User: The target is a bacterial methyltransferase type 11 domain-containing protein: MSHLDAIRSDEGYAEILANWDQTFYARFTDALRPAKGGARVLDAGCGVGQVVARLASGGFEAHGVDVSGPNIDKARQFSDRCRLYDGRHLPYPDDYFASVGALNVLEHVEEPEDFILELARVTEPGGRVVISSPNFYRVLGFRDYHPRMRGLATKWRNWMRLRDKRRQMKNDPASVRFDRMTPIVKEPFTPDDDAIVATNPLEMKFFLERTGCIVETVSCTDRYVAAPVDFLLNATPLRYLMFNAFLVARKKER

The starting nanobody, numbered sequentially rather than by an antibody scheme, is: QVQLQESGGGLVQPGGSLRLSCAASGRINSRAALSWFRQAPGKEREFVATAIWSSDITFYADSVQGRFTVSRDNAKNTVYLQMNSLKPEDTAVYYCAITNYYSGGTYERYWGQGTQVTVSS

Structure prediction before any mutation:
């Protein structure tokens, strides 16, 4: 048996699985999986198609879109259903997918409010919408990798901003917009330095509801939090104050 | 420039009903949100209801949920507020507002002149 045959038999697939973020990619893929086999699923912002490929191997009609030509070129090595798009309008009809998701996309979109509307538009009635992004308004926690997340002064400012957002949602919902922020240009680059939207679970929930969706789950899962701690955090309001935002919503039936 | 004119206010007994109208003139973009606010004497202006620009979804203040209904007629550039089961606490000047949304999370807000609603026995 040649060395190449041994490599082909297990190593490439094993390396893909070993590099898979078991917390986020596994949760995102699982949340996106429809109950009905063969159903249509969209990964909006699919990158090089890792999630699309996993869903397709599970027997679903998995589609992906991304704004990066090089990313789509790589994704199309594994799937003909990955397409380039303009970053604004999803190239699909209304009510087309059983599940639609966007993982770490919303914080990079120029018009995040309209993007959430587009995700809901292409989702069928009773279908699922899954969005996940960093929580830039962290008040508590650790593993704070962005300047908007760390420091006592910043955490106090975030608490005040969340309070103001809650008040705004009650007292003037039409005025609620995601805060925009200037991307950080530095070396070395750290995760989410290039984010332009201060995403957070409170406003992500608000805008999902504004599209006629029912938000079923809001969670703050960190990659390496043990299951009992994960359960406790997500059973309390702490899920709005720390870590990341992971939301699952259902588009209302007709 | 958007100009707003409210109408339909008046005096009504508790438990009664009124229908307010807000007619808009000028350019309203397709993404506008149409809202009602009210201001009682000596109090700050408060939110009442919004019709969302991109869906059939409406939002209501807790104090009016189930009693008030907002609707619109896009052909006439008019928004309506049906007020049922009125209480003395609903006495206020009612204002119509339009919010036009623009790129980068910005918006412009236009206000009407207001119409008085008085609920008393």
């Amino acid at each position: 048996m040649s060395h190449l045959d041994a490599i082909r038999s297990d190593e490439g697939y094993a390396e893909i699985l070993a590099n898979w973020d078991q917390t986020f990619y596994a949760r995102f893929t699982d949340a996106l999986r429809p109950a009905k086999g063969g159903a249509r699923v969209l990964d909006a912002g699919c990158g090089v198609g890792q999630v699309v490929a996993r869903l397709a191997s599970g027997g679903f009609e998995a589609h992906g879109v991304d704004v990066s030509g090089p990313n789509i070129d790589k994704a199309r090595q594994f799937s003909d259903r990955c397409r380039l798009y303009d970053g604004r309008h999803l190239p699909y009809p209304d009510d087309y997918f059983a599940s639609v998701g966007a993982l770490n996309v919303l914080e990079h979109v120029e018009e995040p409010e309209d993007f959430i509307l587009e995700l809901a538009r292409v989702t069928e009635p009773g279908g699922r919408v899954v969005i996940s992004s960093p929580n830039f308004y962290r008040v508590l926690g650790f593993r704070d990798y962005h300047p908007r997340m760390r420091g006592l002064a910043t955490k106090w400012r975030n608490w005040m901003r969340l309070r103001d957002k809650r008040r705004q949602m009650k007292n003037d919902p039409a005025s609620v917009r995601f805060d925009r922020m200037t991307p950080i240009v530095k070396e070395p680059f750290t995760p989410d330095d290039d984010a332009i939207v201060a995403t957070n679970p409170l406003e992500m929930k608000f805008f999902l509801e504004r599209t006629g969706c029912i938000v079923e789950t809001v969670s703050c899962t960190d990659r390496y939090v043990a299951a009992p701690v994960d359960f406790l955090l997500n059973a309390t309001p702490l899920r709005y104050l720390m870590f990341n935002a992971f939301l699952v919503a259902r588009k209302k039936e007709r | 420039q958007v100009q707003l004119q409210e109408s339909g206010g008046g005096l009504v007994q508790p438990g009664g009903s009124l229908r307010l109208s807000c007619a808009a003139s000028g350019r309203i973009n397709s993404r506008a949100a149409l809202s009602w606010f009210r201001q009682a004497p000596g109090k700050e202006r408060e939110f009442v209801a919004t019709a969302i620009w991109s869906s059939d979804i409406t939002f209501y203040a807790d104090s009016v949920q189930g009693r008030f209904t907002v609707s619109r007629d896009n052909a006439k550039n008019t928004v309506y507020l049906q007020m049922n089961s009125l209480k003395p606490e609903d006495t206020a000047v009612y204002y119509c507002a339009i919010t036009n949304y623009y790129s980068g999370g910005t918006y412009e807000r236009y206000w009407g002149q207001g119409t008085q609603v008085t609920v008393s026995s």

How does it sit?

Model: Structures and binding effects alike are computed by a model, not measured. The binder's Arg31 and Arg109 form salt bridges with target Asp114 and Asp172. Its framework residues Phe37 and Phe47 cover target residues 171–173, CDR2 rests on 210–212, and CDR3 reaches target Glu111, Ala174, Ser175 and Arg177. The best design so far is the template for each new mutation.

User: What does A33Y+S55N do?

Model: Predicted binding is much weaker. In the template, CDR1's Ala33 grazes target Ala174 and Arg210, while CDR2's Ser55 has no steady partner. Tyrosine needs far more room than alanine, but this design has no reliable pose to show whether crowding is responsible.

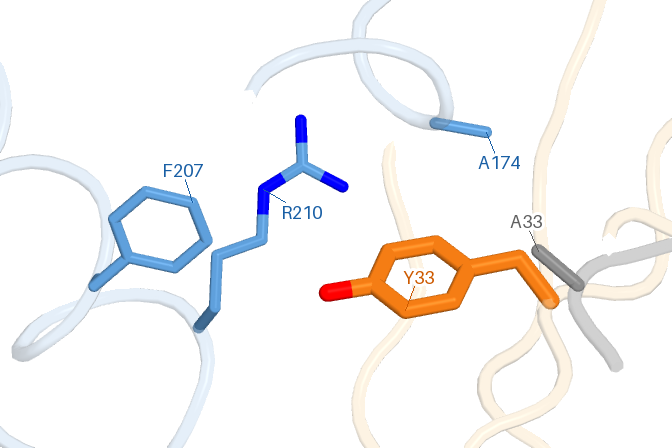
A33Y beside target Ala174, Phe207 and Arg210, with the old side chain gray, the new one orange and target residues blue. These views use one predicted model apiece and draw its polar contacts as dashes; the discussion ignores those that don't recur across predictions.

User: And S54N+I57F+R109H?

Model: Computed binding drops sharply, and the pose is uncertain. In CDR2, Ser54 has no lasting contact, while Ile57 lies against target Thr211 and Gly212. In CDR3, mostly neutral histidine is probably a poor substitute for Arg109 opposite target Asp172, though no mutation can be singled out.

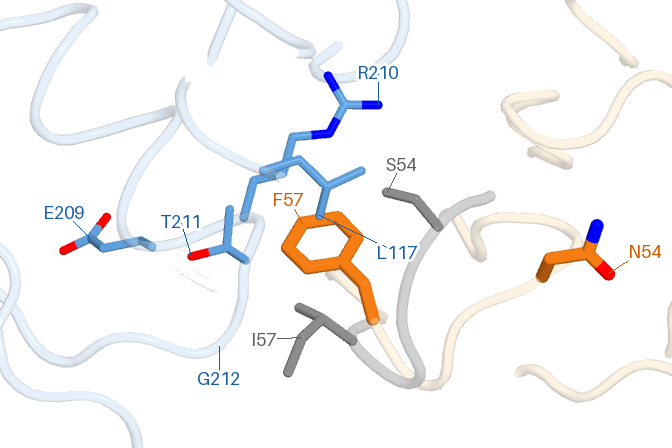
I57F and S54N laid onto the template's pose, near target Leu117 and residues 209–212.

User: What about R31N+T99M+G105N?

Model: Predicted binding is weaker. CDR1's salt bridge to target Asp114 becomes a hydrogen bond from Asn31. In CDR3, Met99 presses on target Ala174 and Ser175, and Asn105 hydrogen-bonds to target Arg177 and Arg180, where the old residues made only glancing contact. However, the binder's Tyr101 and Tyr107 lose their packing on Ala174 and Ser175. The gains may not repay these losses and the missing charge pair.

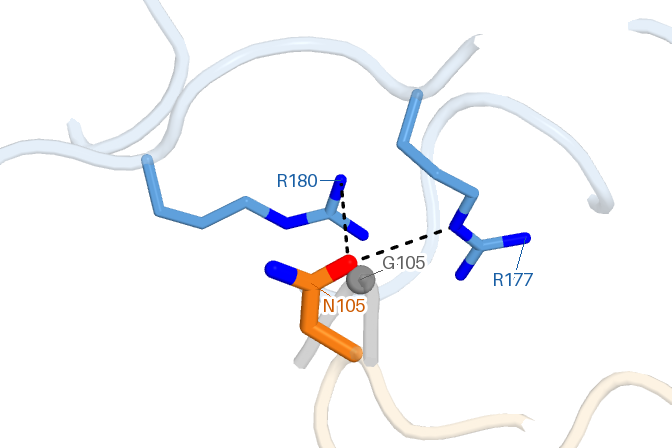
G105N with target Arg177 and Arg180.

User: How does A33Y+S55N+Y101S fare?

Model: Predicted binding is stronger, making this the template. Tyr33 packs against target Ala174 and Arg210 and hydrogen-bonds to the latter, while Asn55 bonds to that arginine's backbone. CDR3's Ser101 gives up the tyrosine's hold on Ala174 and hydrogen-bonds to target Arg177. The binder also gains an Asp62 salt bridge to target Lys170, and its Phe59 moves from Arg210 to target Phe206.

Only Y101S separates this from A33Y+S55N. Tyrosines at 33 and 101 may compete for the space around Ala174, which the small serine frees.

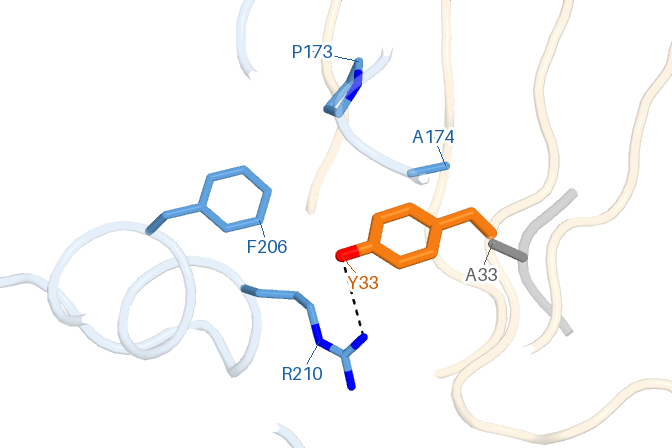
A33Y among target Pro173, Ala174, Phe206 and Arg210.

User: What happens with T50V+Y107I?

Model: Computed binding goes down. CDR2's Val50, like the threonine, only brushes target Pro173, and CDR3's Ile107 keeps the tyrosine's packing on target Ser175 and Arg177. The losses lie elsewhere: binder Tyr33 no longer hydrogen-bonds to target Arg210, and Phe59 leaves target Pro173 and Phe206. Even a similarly sized replacement may disturb its neighbors.

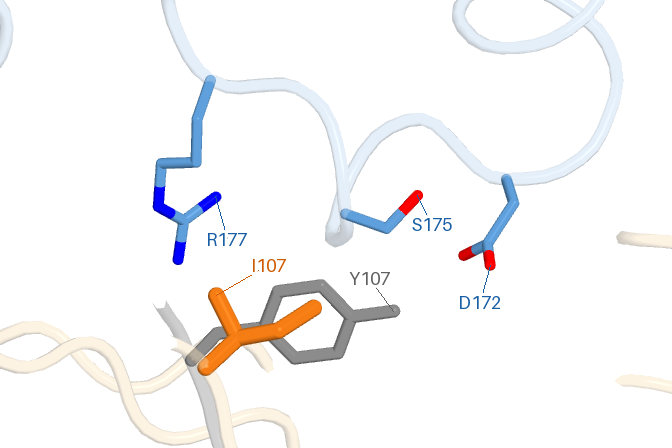
Y107I near target Asp172, Ser175 and Arg177.

User: And R31K+T50R+S103H?

Model: Predicted binding is far weaker, with no dependable pose. Lysine keeps Arg31's charge but lacks the flat guanidinium group suited to pairing with target Asp114. Thr50 and CDR3's Ser103, which lightly touch target Pro173 and Glu111, both become bulkier. Any of these could be responsible.

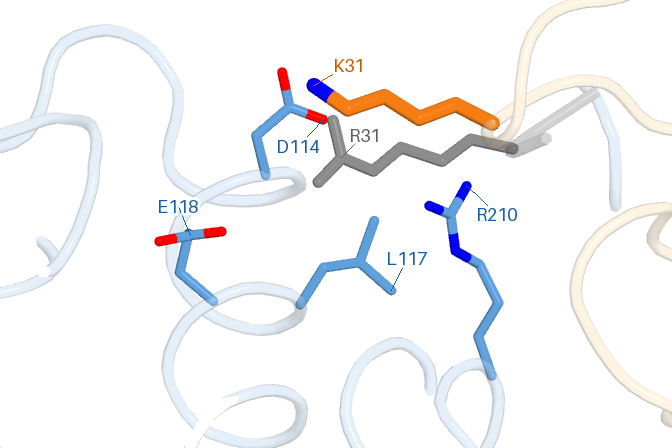
R31K laid onto the template's pose, near target Asp114, Leu117, Glu118 and Arg210.

User: What does R31G+R109L give?

Model: A steep fall in computed binding, and the model cannot place the binder with confidence. Neither glycine nor leucine can form the arginines' salt bridges to target Asp114 and Asp172, and glycine also lacks a side chain to rest on target Leu117. The charge pairs probably anchor the binder, though their separate roles are unresolved.

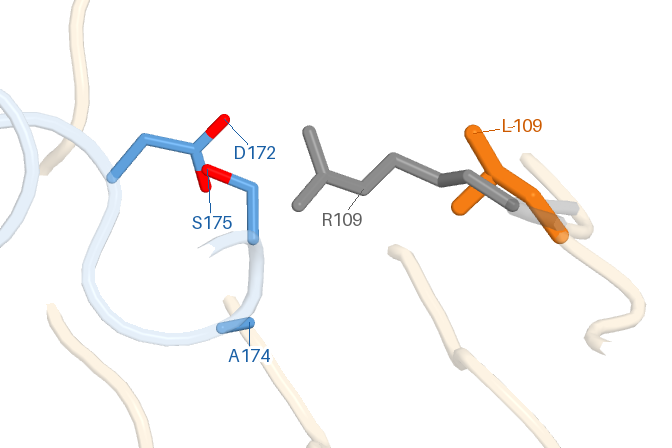
R109L laid onto the template's pose, near target Asp172, Ala174 and Ser175.

User: How about I57G?

Model: Predicted binding is weaker. Ile57 packs against target Arg210 and Gly212, whereas glycine scarcely reaches Arg210. Binder Phe59 picks up contact with that arginine, apparently without compensating. This single mutation suggests that a nonpolar side chain is useful here.

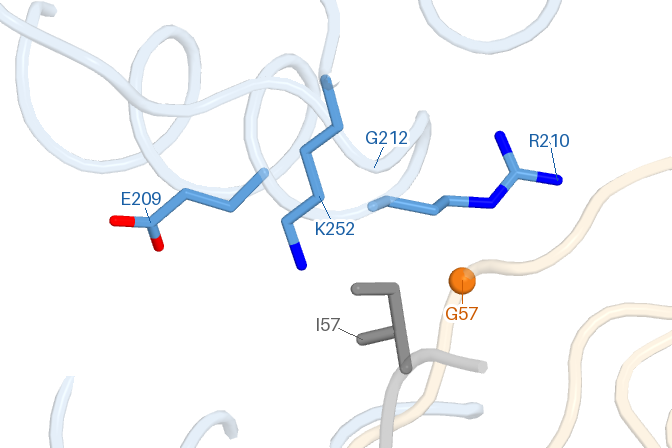
I57G near target Glu209, Arg210, Gly212 and Lys252.

User: What comes of S101R+G104S?

Model: Computed binding goes down a long way, leaving no trustworthy pose. Ser101 hydrogen-bonds to target Arg177, so an arginine could bring both crowding and repulsion. Gly104, also in CDR3, bonds to target Glu111 through its backbone, perhaps in a shape that serine adopts less easily.

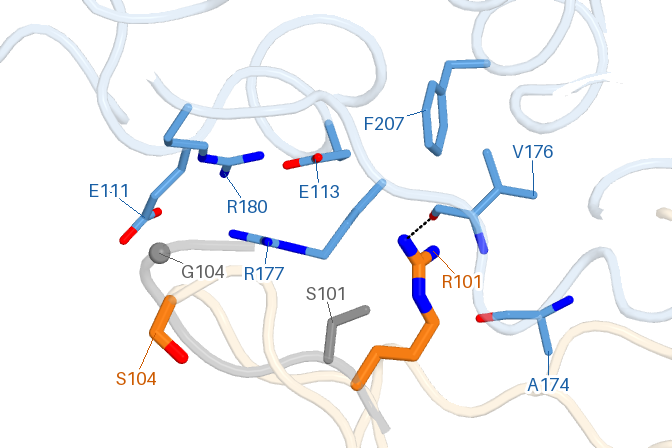
S101R and G104S amid target Glu111, Glu113, Ala174, Val176, Arg177, Arg180 and Phe207.

User: And N55W?

Model: Predicted binding is much weaker. Tryptophan gives up Asn55's hydrogen bond to the backbone of target Arg210 and lies against target Leu117 and Arg121. Binder Arg31 gains a salt bridge to target Glu118, but the Tyr33 hydrogen bond, Phe59's packing on target Phe206 and the Asp62 salt bridge all disappear. The large ring seems to unsettle the wider interface.

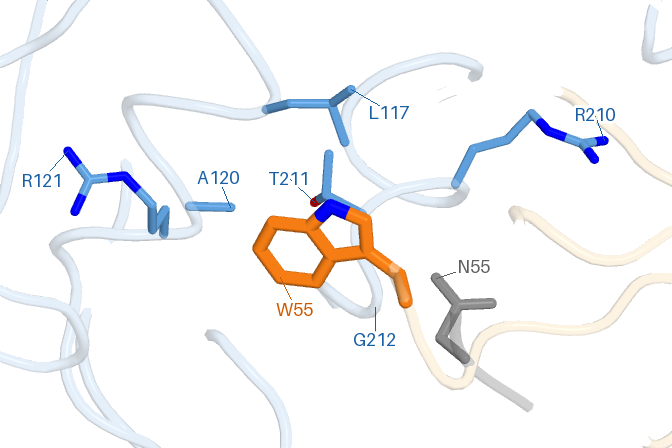
N55W near target Leu117, Ala120, Arg121 and residues 210–212.

User: What is the effect of I52R+I57V?

Model: Computed binding falls heavily. CDR2's Ile52 packs on target Arg210, whereas Arg52 turns to pair with target Asp114. Binder Arg31 gains a bridge to target Glu111 but leaves Leu117, and Tyr33 loses its hydrogen bond. Val57 still packs on Arg210, so the added arginine is the likelier cause, perhaps by competing with Arg31.

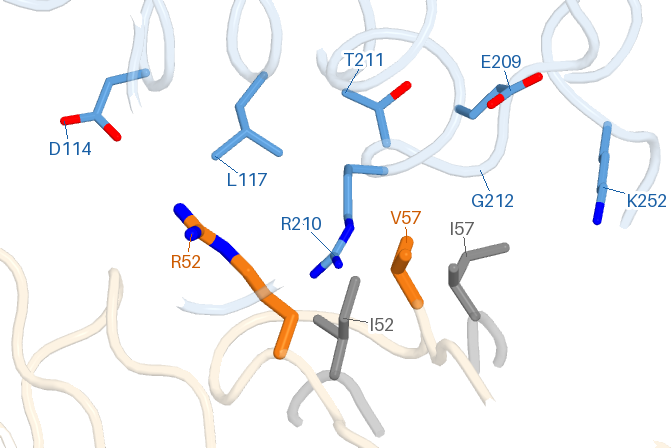
I57V and I52R with target Asp114, Leu117, residues 209–212 and Lys252.

User: What about Y102V?

Model: Computed binding goes up, and this becomes the template. Either residue at this CDR3 position only skims target Glu111. Binder Phe37 regains the packing on target Asp172 that it has in the starting design, while Tyr107 loses contact with target Arg177. These shifts do not clearly explain the gain.

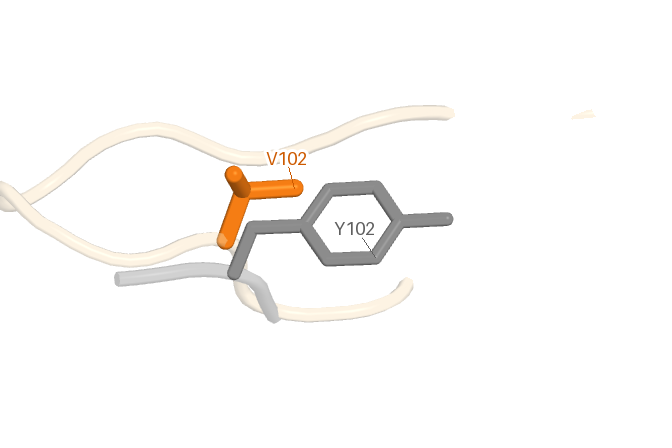
Y102V, with no target residue close enough to be drawn.

User: And N55G+V102Y?

Model: Predicted binding is far weaker, and no convincing pose emerges. Restoring Tyr102 makes this the previous template with only N55G added. That template has a defined pose, which points to the loss of Asn55. Glycine has no amide side chain to bond to target Arg210's backbone and may also loosen CDR2.

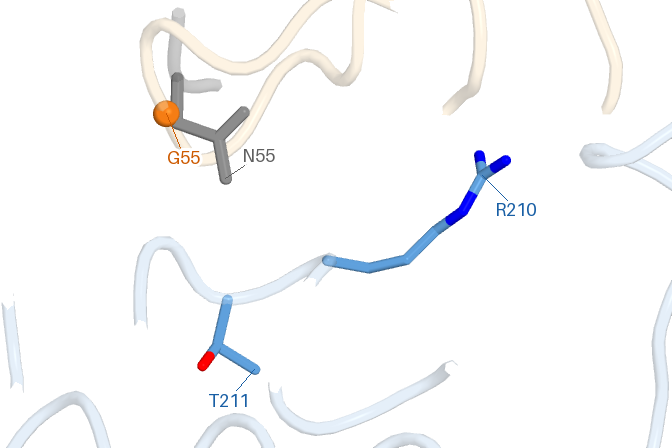
N55G beside target Arg210 and Thr211.

User: How does T50Y+T106D do?

Model: Computed binding goes down. Tyr50 reaches further than threonine, packing on target Pro173 and Arg210 and hydrogen-bonding to the latter. Yet the binder loses Asn55's hydrogen bond, Phe59's contact with target Phe206 and Asp62's salt bridge, possibly because the ring displaces them. CDR3's Asp106, despite its charge, stays as marginal to target Arg177 as the threonine.

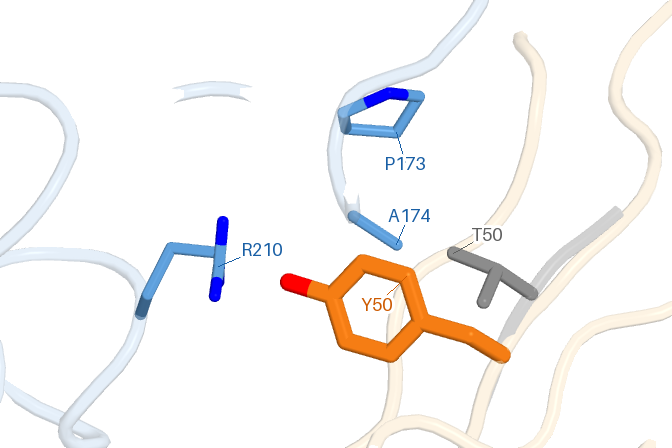
T50Y with target Pro173, Ala174 and Arg210.

User: What does T99S+R109E do?

Model: Predicted binding is much weaker, and the binder sits differently. In the template, Thr99 packs on target Ala174 and Arg109 pairs with target Asp172. Now Ser99 hydrogen-bonds to target Asp94, while Glu109 lies unfavorably near the like charges of Asp94 and Asp95. Repulsion from Asp172 plausibly disfavors the original pose.

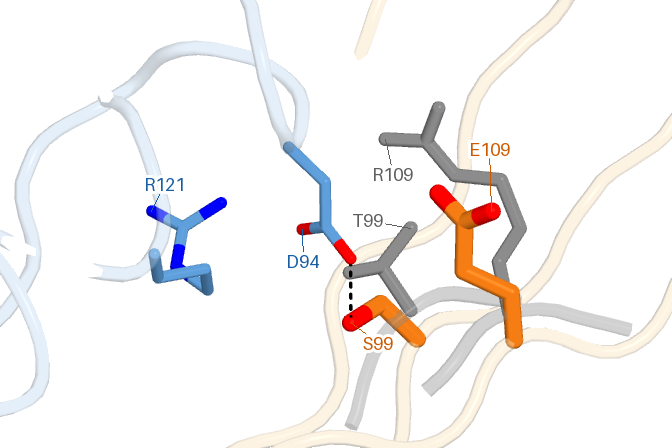
R109E and T99S near target Asp94 and Arg121, with the old binder laid onto the new pose.

User: And N29D+I57V?

Model: Predicted binding is stronger, so this becomes the template. CDR1's position 29 has no steady target contact with either residue. Val57 lets go of target Gly212 but keeps the packing on Arg210 that glycine largely loses, and binder Arg31 adds a backbone hydrogen bond to Arg210. A shorter branched side chain may let the binder settle closer, though neither mutation can take sole credit.

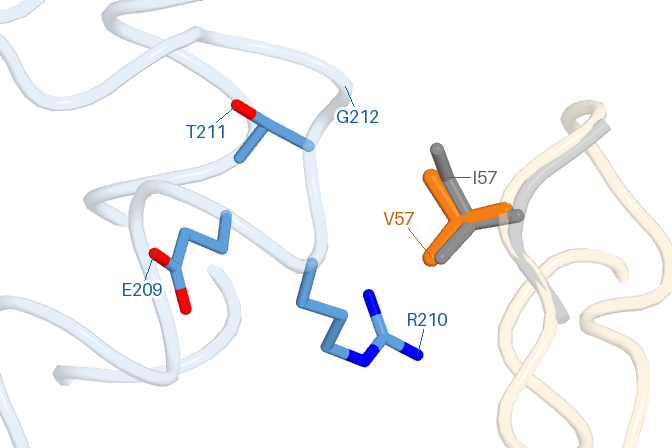
I57V beside target Glu209, Arg210, Thr211 and Gly212.

User: Which design is best overall?

Model: The one carrying N29D+A33Y+S55N+I57V+Y101S+Y102V. Its predicted binding is far stronger than the starting design's, and its interface is modelled with confidence: QVQLQESGGGLVQPGGSLRLSCAASGRIDSRAYLSWFRQAPGKEREFVATAIWSNDVTFYADSVQGRFTVSRDNAKNTVYLQMNSLKPEDTAVYYCAITNSVSGGTYERYWGQGTQVTVSS

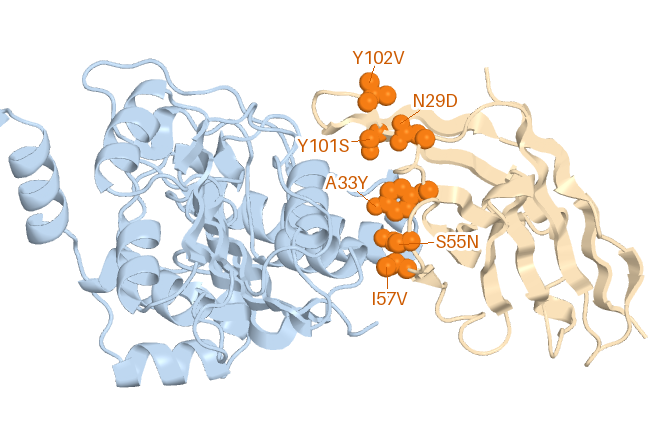
The final complex, with the target pale blue, the binder pale orange and side chains that differ from the start as orange spheres.

User: What does this target want from a binder?

Model: The predictions favor surrounding target Arg210 with an aromatic hydrogen-bonding residue, Tyr33, a compact amide, Asn55, and branched nonpolar residues, Ile52 and Val57. They also favor binder arginines at 31 and 109, facing target Asp114 and Asp172, although those are only ever replaced alongside other mutations. With Tyr33 present, binder position 101 does best as a small polar residue reaching target Arg177, and valine is preferred to tyrosine at 102.

The best design also keeps framework Phe37 and Phe47 over target residues 171–173, Phe59 on target Pro173 and Phe206, Asp62 paired with target Lys170, and Gly104's backbone bonded to target Glu111.

On the binder, the predictions argue against tyrosines at both 33 and 101, glycine at 55 or 57, and tryptophan at 55. More tentatively, they disfavor bulk at 50, arginine at 52 or 101, and negative charge at 109. New contacts tend not to help when they cost the existing ones around target Arg210.